Client: A lysine on one of the target's helices lies against two helices of my 68-residue minibinder at once. The target is YdbL, a probable chaperone-like protein from Escherichia coli.

Target sequence: LTLDEARTQGRVGETFYGYLVALKTDAETEKLVADINAERKASYQQLAKQNNVSVDDIAKLAGQKLVARAKPGEYVQGINGKWVRKF

Starting binder: SKKEMILEMAKEEAKKADPEQAEMILIQYFFQYIEQGGDPEEFASVFGSEELIKKFKEYEKLVKSVPQ

Folding the sequences together gives this model.
Amino acid sequence: LTLDEARTQGRVGETFYGYLVALKTDAETEKLVADINAERKASYQQLAKQNNVSVDDIAKLAGQKLVARAKPGEYVQGINGKWVRKF
Amino acid sequence: SKKEMILEMAKEEAKKADPEQAEMILIQYFFQYIEQGGDPEEFASVFGSEELIKKFKEYEKLVKSVPQ
Repeated sequence: LTLDEARTQGRVGETFYGYLVALKTDAETEKLVADINAERKASYQQLAKQNNVSVDDIAKLAGQKLVARAKPGEYVQGINGKWVRKF
Repeated sequence: SKKEMILEMAKEEAKKADPEQAEMILIQYFFQYIEQGGDPEEFASVFGSEELIKKFKEYEKLVKSVPQ
């Protein structure tokens, strides 16, 4: 299962805070989400250290960019916490 | 144009919000503006705050290499 396939199939969504969530509970989807989020967290930690800001702040900024980059049909989280399918 | 619409929406939504919430809203619209081919400097300068312009430039640099 690739990230692009999971996004297209509605199996994952982009949170407002820079991490993916699994929208399906199967093991394959949950493993993909865990793997991507581990990579993201490592990148955020490095950027936070290099720029003397918190990991959480970097993740929130990245989340805004990732949500903006999401393609039509993919799921993103609005600032009110509600899930929206991009049009 | 889509980027002009995004800019107008940013102005209106930022007016309604508390100062802290307004910055988050502007960040959201900023990244949408860039994704539509907008110039980061153009977006930041419309709001007329040198402090916001500096912040948005720093934010763009910080997340330039965002992983998948």

Consultant: That is the target's K65, flanked by L61, Q64, A68 and R69. The binder meets it with F31 from helix 2 and V63 from helix 4, while its tail reaches toward the target's R40. Every structure and outcome here comes from computation, and none is supported by experiment. Substitutions are always in the binder, and each variant is compared with the baseline, the best design so far.

Client: What do Q32E and I34E, both in helix 2, do?

Consultant: They are predicted to improve binding, and both enter the baseline. E32 keeps the glutamine's contact with the target's A68 and adds a salt bridge to its K86. E34 grazes the target's K65, where isoleucine has no stable contact. Acids plausibly suit this lysine-bearing surface, though neither substitution can be credited separately.

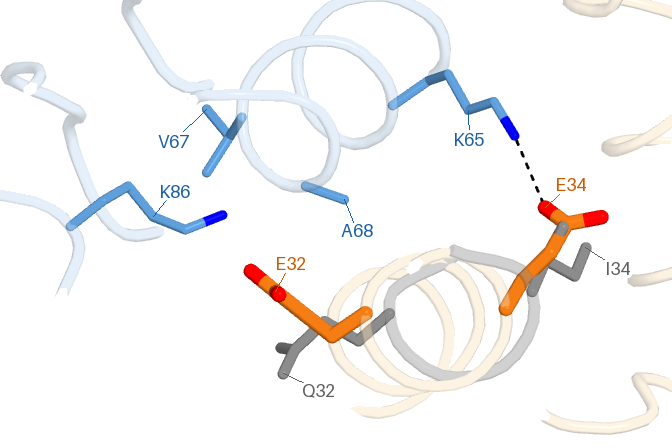
Q32E and I34E near the target's K65, A68 and K86, with old side chains gray, new ones orange and target residues blue. The close-ups each come from a single predicted structure, whose polar contacts are dashed; the description keeps to bonds found in a majority of the models.

Client: How about Q28L in helix 2 with K64A in the tail?

Consultant: Predicted binding is reduced, so the baseline stays. Position 28 leaves the target's Q64 for its V67 and I79, while the binder's A64 only brushes the target. The salt bridge from E32 to the target's K86 disappears, which may outweigh the new hydrophobic contact.

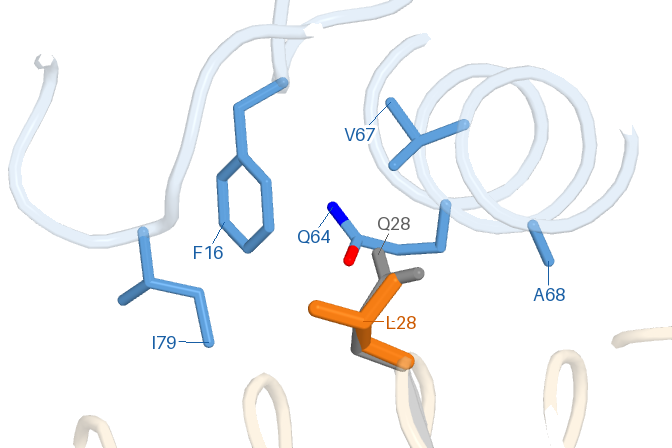
Q28L among the target's Q64, V67 and I79.

Client: And Y59I in helix 4 with Q68W at the C-terminus?

Consultant: The modelled interface deteriorates sharply, and the pair is dropped. In the baseline, Y59 rests on the target's L61 and Q68 makes a backbone hydrogen bond to its R40. The variant cannot be placed reliably on the target, so there are no new contacts to show whether the lost ring or the bulky tryptophan is responsible.

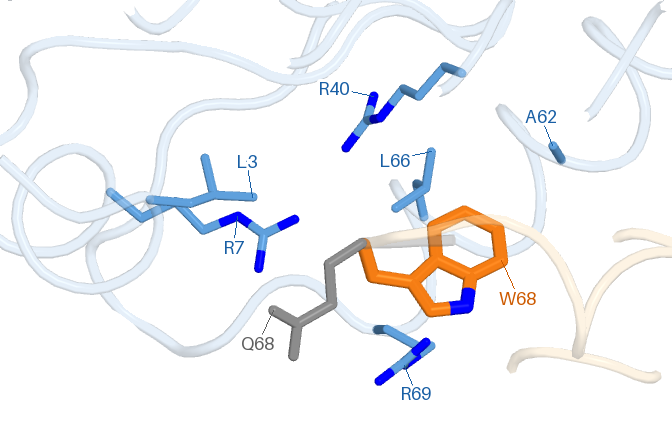
Q68W near the target's L3, R40 and L66.

Client: What happens with K15E in helix 1 and I27T in helix 2?

Consultant: Predicted binding is essentially unchanged, and neither is kept. Position 15 has no lasting contact either way. The smaller T27 only skims the target's L61 and Q64, whereas isoleucine packs against Q64. Gains and losses elsewhere appear to cancel.

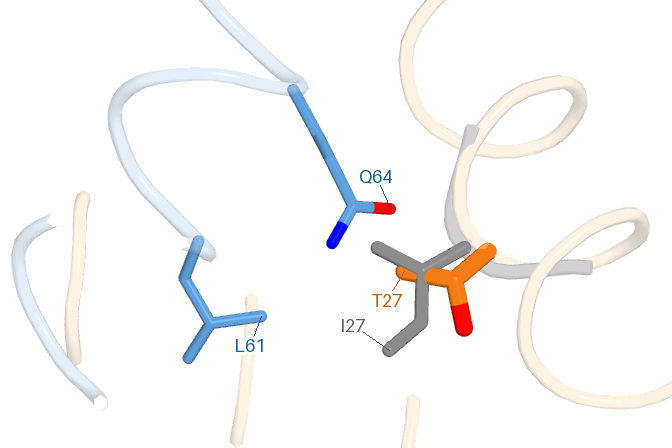
I27T beside the target's L61 and Q64.

Client: What does S65V do in the tail?

Consultant: It leaves the modelled interface about as good as before, so serine stays. Neither side chain engages the target steadily, which suggests that the added hydrophobic surface has nothing to bury itself against.

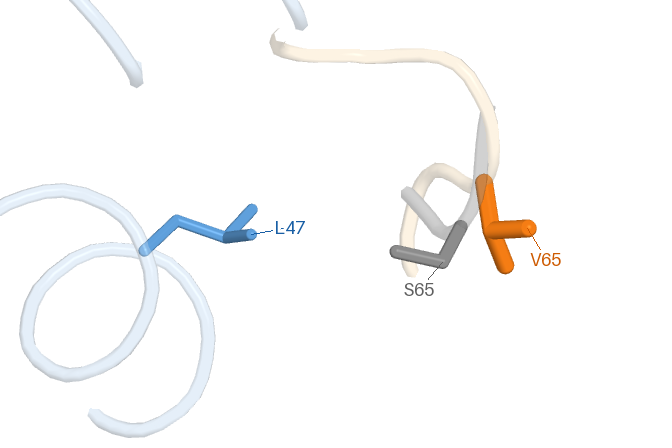
S65V with the target's L47.

Client: How do M24Q and Q28L fare together in helix 2?

Consultant: They are predicted to impair binding and are discarded. M24 contacts the target's I79 and makes a backbone hydrogen bond to its Q64, but Q24 scarcely reaches either. L28 keeps contact with the target's Q64 and adds V67. Q28L is shared with an earlier setback, making it a suspect, though this pair cannot isolate it.

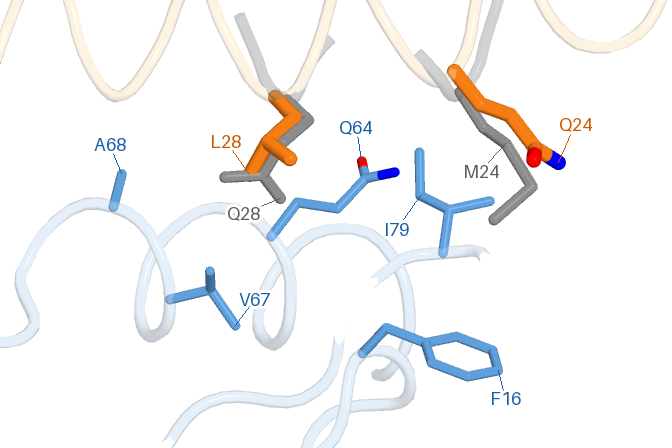
M24Q and Q28L near the target's Q64, V67 and I79.

Client: What about reversing a charge in helix 4 with E60R?

Consultant: Predicted binding holds level, and the baseline stands. Arginine gives up the glutamate's salt bridge to the target's K65 and finds no steady partner. Meanwhile the binder's E35 pairs with the target's R69, so the lost bridge may be either minor or compensated.

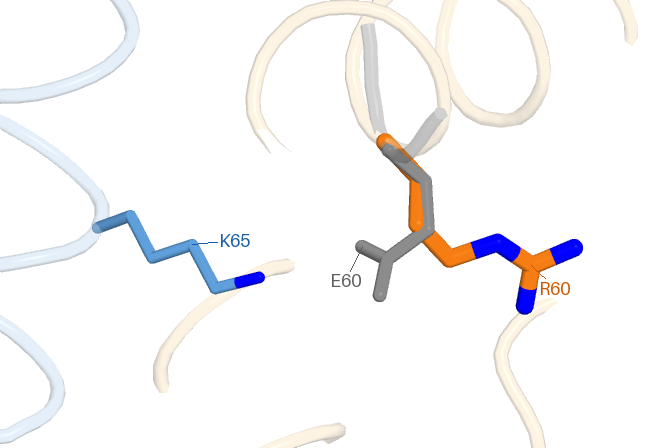
E60R beside the target's K65.

Client: And D39T, in the loop after helix 2?

Consultant: The modelled interface improves, and T39 is carried forward. The contacts do not explain this: neither residue steadily touches the target, and elsewhere the binder loses polar links to the target's Q64 and K65. An effect on loop shape is possible, but only a guess.

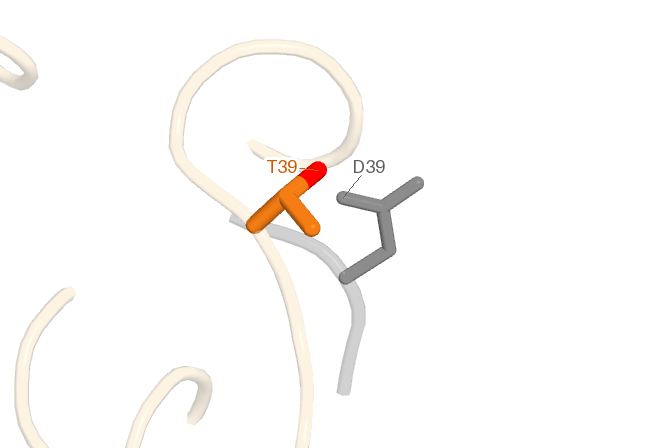
D39T, with no target residue close enough to draw.

Client: What does Q28L do by itself?

Consultant: It is predicted to diminish binding, so glutamine remains. Q28 lightly touches the target's Q64 and I79, whereas leucine settles against its F16, V67 and A68. However, the binder's M24 loses the target's I79, and its E35 loses the target's A68. Reaching that hydrophobic patch may pull the rest of helix 2 from a better arrangement.

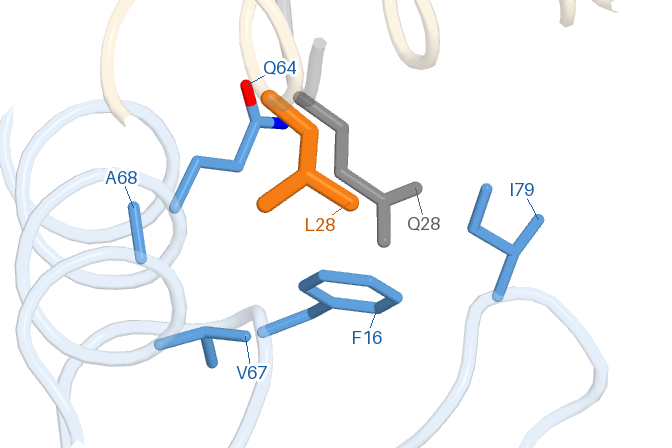
Q28L with the target's F16, V67 and A68.

Client: What comes of Y59F with K64A?

Consultant: Predicted binding is greatly reduced, and both are rejected. F59 retains the tyrosine's contact with the target's L61 and adds its V53 and I58, while A64 loses the lysine's faint touch on the target's K65. The whole binder shifts, taking its I27 and F31 off the target's Q64. That displacement may be the cost, but either substitution could cause it.

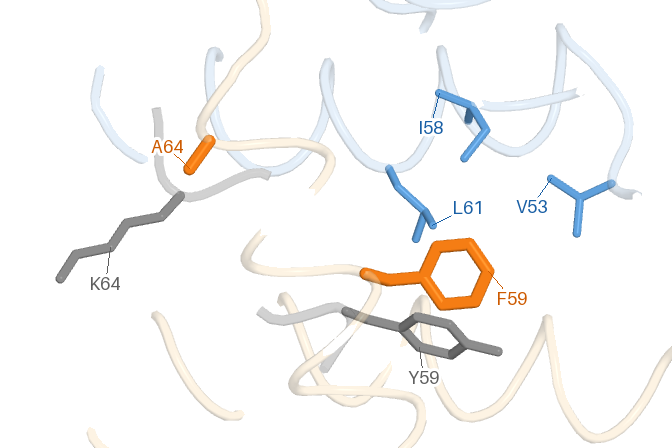
Y59F and K64A, with the old binder laid onto the new pose, near the target's V53, I58 and L61.

Client: And Y59F with K61R, also in helix 4?

Consultant: There is no appreciable change in predicted binding, and the baseline is retained. F59 sits on the target's L61 as tyrosine does, and R61 gains a hydrogen bond to its N51, where lysine has no stable contact. Losing the tyrosine hydroxyl thus seems tolerable here, although the arginine could be masking a penalty.

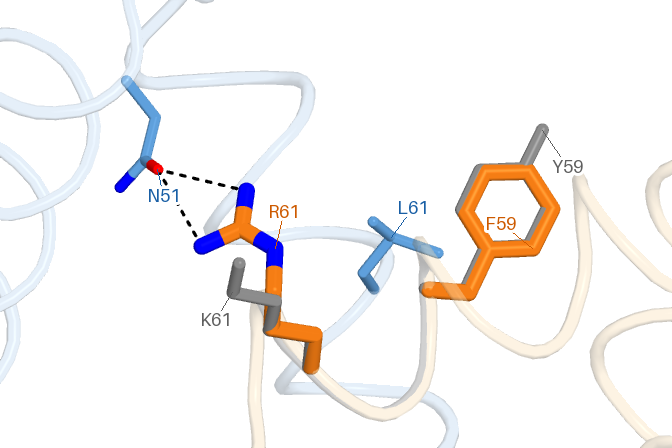
Y59F and K61R by the target's N51 and L61.

Client: How does helix 2 take Q28Y with E35D?

Consultant: The modelled interface deteriorates, so neither is adopted. Like leucine, Y28 swaps the glutamine's light contacts for the target's F16, V67 and A68. The shorter D35 forms a salt bridge with the target's R69 but loses its A68. Filling that patch again brings no net benefit, though the aspartate may share the blame.

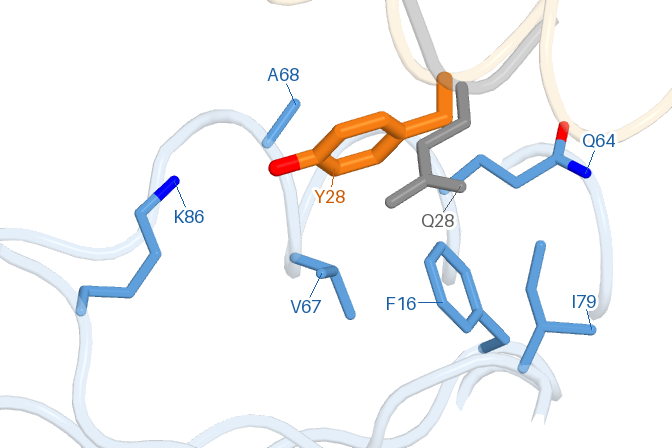
Q28Y among the target's F16, V67 and A68.

Client: What about combining M24Q and I27T?

Consultant: This pair is predicted to boost binding and joins the baseline. Q24 trades the methionine's packing on the target's I79 for a backbone hydrogen bond to its Q64, and T27 lies against that same glutamine, as isoleucine does. Polar neighbours may suit its amide. Neither substitution gives a gain in its earlier pairing, so the benefit may depend on the combination or the background.

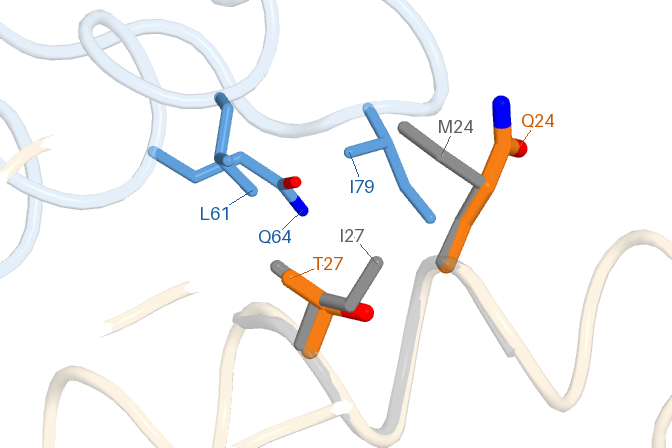
M24Q and I27T near the target's L61, Q64 and I79.

Client: What if E32Q and E34I restore the starting residues there?

Consultant: Predicted binding falls steeply, and the glutamates stay. Q32 loses the salt bridge to the target's K86 and hardly meets its A68, while I34 loses the bridge to its K65. Glutamine is close to glutamate in size and isoleucine cannot pair with lysine, so the missing charge is the likely cause.

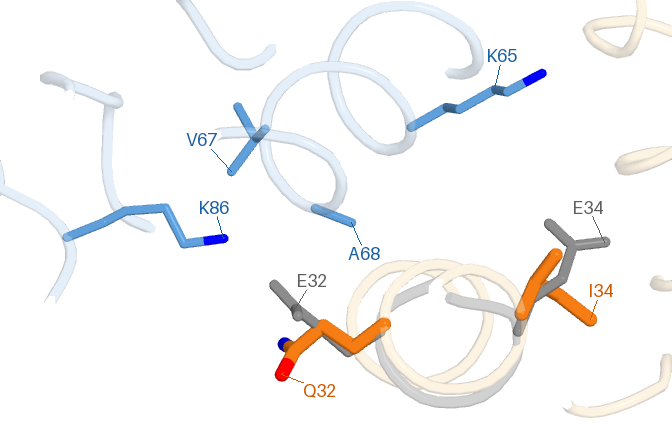
E32Q and E34I near the target's K65, A68 and K86.

Client: How does E35H compare?

Consultant: Predicted binding is about the same, and E35 is kept. Histidine still leans on the target's R69, but without the salt bridge or the contact with its A68. That bridge looks dispensable, at least while packing against the arginine remains.

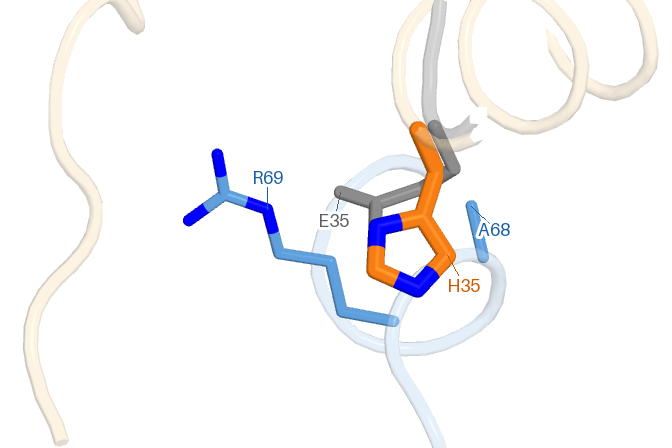
E35H beside the target's A68 and R69.

Client: And F31L with E32W, neighbours in helix 2?

Consultant: They are predicted to impair binding severely and are set aside. In the baseline, F31 spans the target's L61, Q64 and K65, and E32 pairs with its K86. The variant has no trustworthy bound arrangement. Leucine may cover too little surface, and tryptophan replaces a charge with bulk, but these effects cannot be separated.

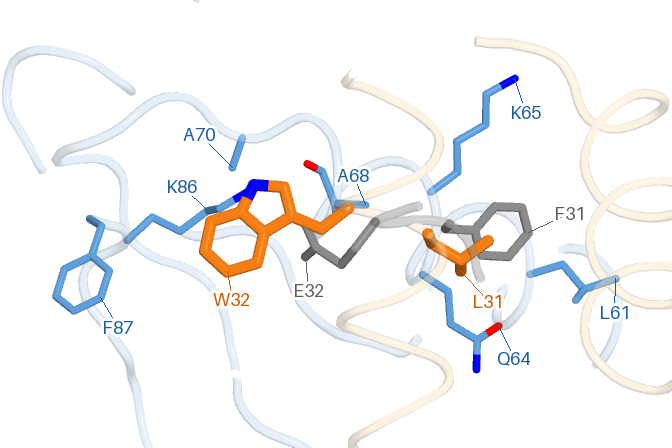
F31L and E32W with the target's L61, Q64, K65 and K86.

Client: What do E34V and E35S do?

Consultant: The modelled interface deteriorates badly, leaving the baseline in place. V34 loses the salt bridge to the target's K65, and S35 loses the one to its R69, keeping only a slight touch on its A68. Removing both acids probably leaves this basic stretch poorly matched.

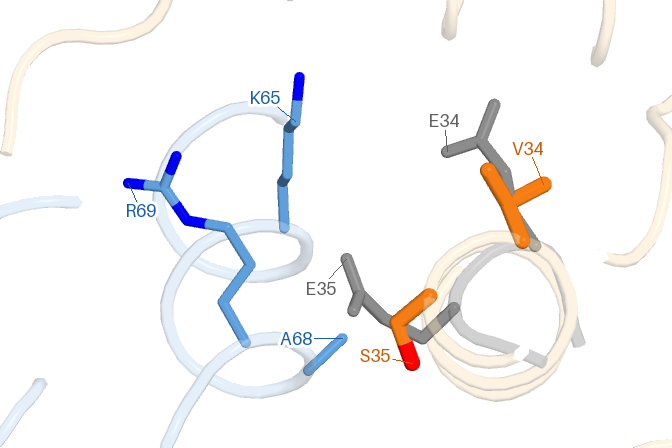
E34V and E35S by the target's K65, A68 and R69.

Client: How about Q24M together with V63G in helix 4?

Consultant: Predicted binding is reduced, and neither is carried forward. M24 preserves the backbone hydrogen bond to the target's Q64. Valine nestles against the target's L61, A62 and K65, whereas glycine merely grazes K65, and the binder's L62 also loses the target's N51 and I58. Glycine removes packing and can loosen a helix, making it the likelier cause, though it is not isolated.

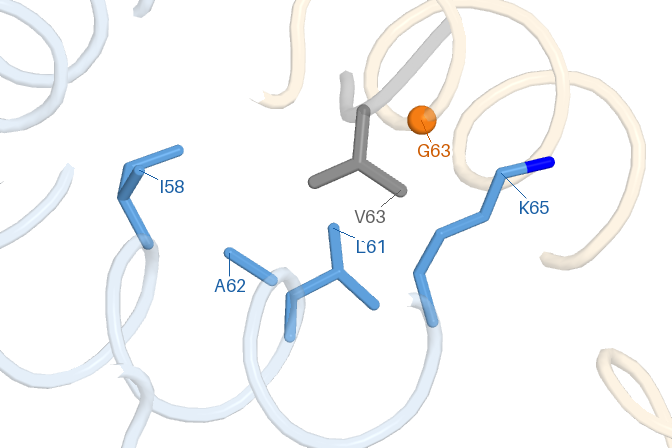
V63G among the target's I58, L61, A62 and K65.

Client: And Q28L with E35S?

Consultant: The pair is predicted to diminish binding and is not kept. L28 exchanges a hydrogen bond to the backbone of the target's Q64 for contact with its F16, V67 and A68. S35 lets go of the target's A68 and R69. Since Q28L is unfavorable alone on an earlier baseline, the serine's share is uncertain.

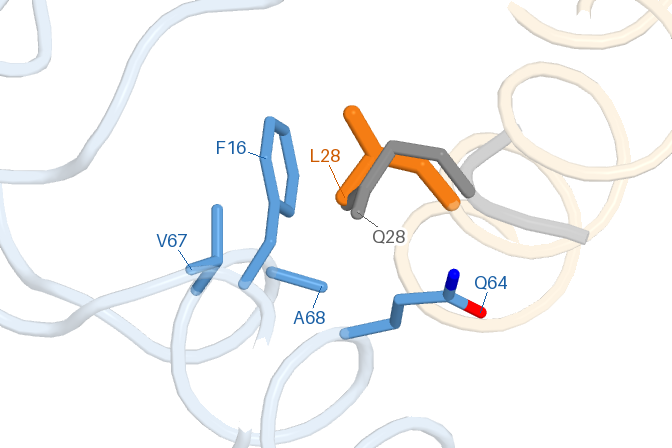
Q28L near the target's F16, Q64, V67 and A68.

Client: Which design comes out best overall?

Consultant: The one carrying M24Q, I27T, Q32E, I34E and D39T. Its predicted binding is much improved over the start, and its modelled interface is moderately confident.

Final binder: SKKEMILEMAKEEAKKADPEQAEQILTQYFFEYEEQGGTPEEFASVFGSEELIKKFKEYEKLVKSVPQ

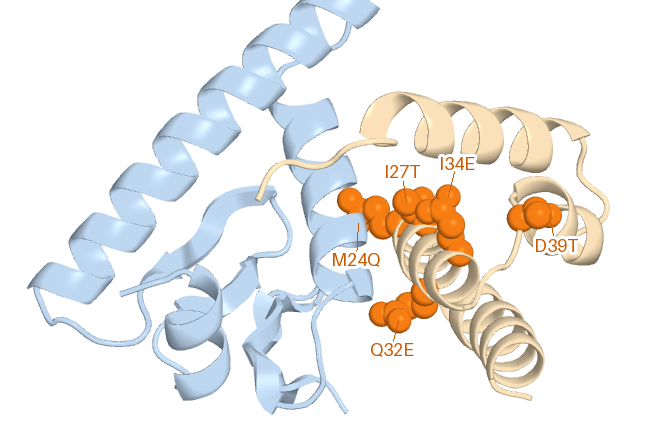
The final complex, with the target pale blue, the binder pale orange and side chains that differ from the start as orange spheres.

Client: So what does this target want from a binder?

Consultant: The predictions favor a hydrophobic centre edged with acids. In the centre, the binder's aromatic F31 and Y59 and aliphatic L62 and V63 gather around the target's L61. Variants that shrink positions 31, 59 or 63 to leucine, isoleucine or glycine, respectively, all fare worse, though each carries another substitution. Along helix 2, the binder's E32, E34 and E35 meet the target's K86, K65 and R69, in that order. The first two are favored as a pair, while position 35 also accepts histidine.

Around the target's Q64, the predictions favor the polar binder residues Q24, T27 and Q28, and away from the interface they prefer threonine at 39. In the tail, V66 lies on the target's A62 and L66, and P67 and Q68 meet its R40. Be wary of Q68W and K64A, which appear only in unfavorable pairs. Above all, avoid stripping acids from helix 2 in pairs or putting a large hydrophobic side chain at position 28, where extra packing consistently accompanies weaker predicted binding.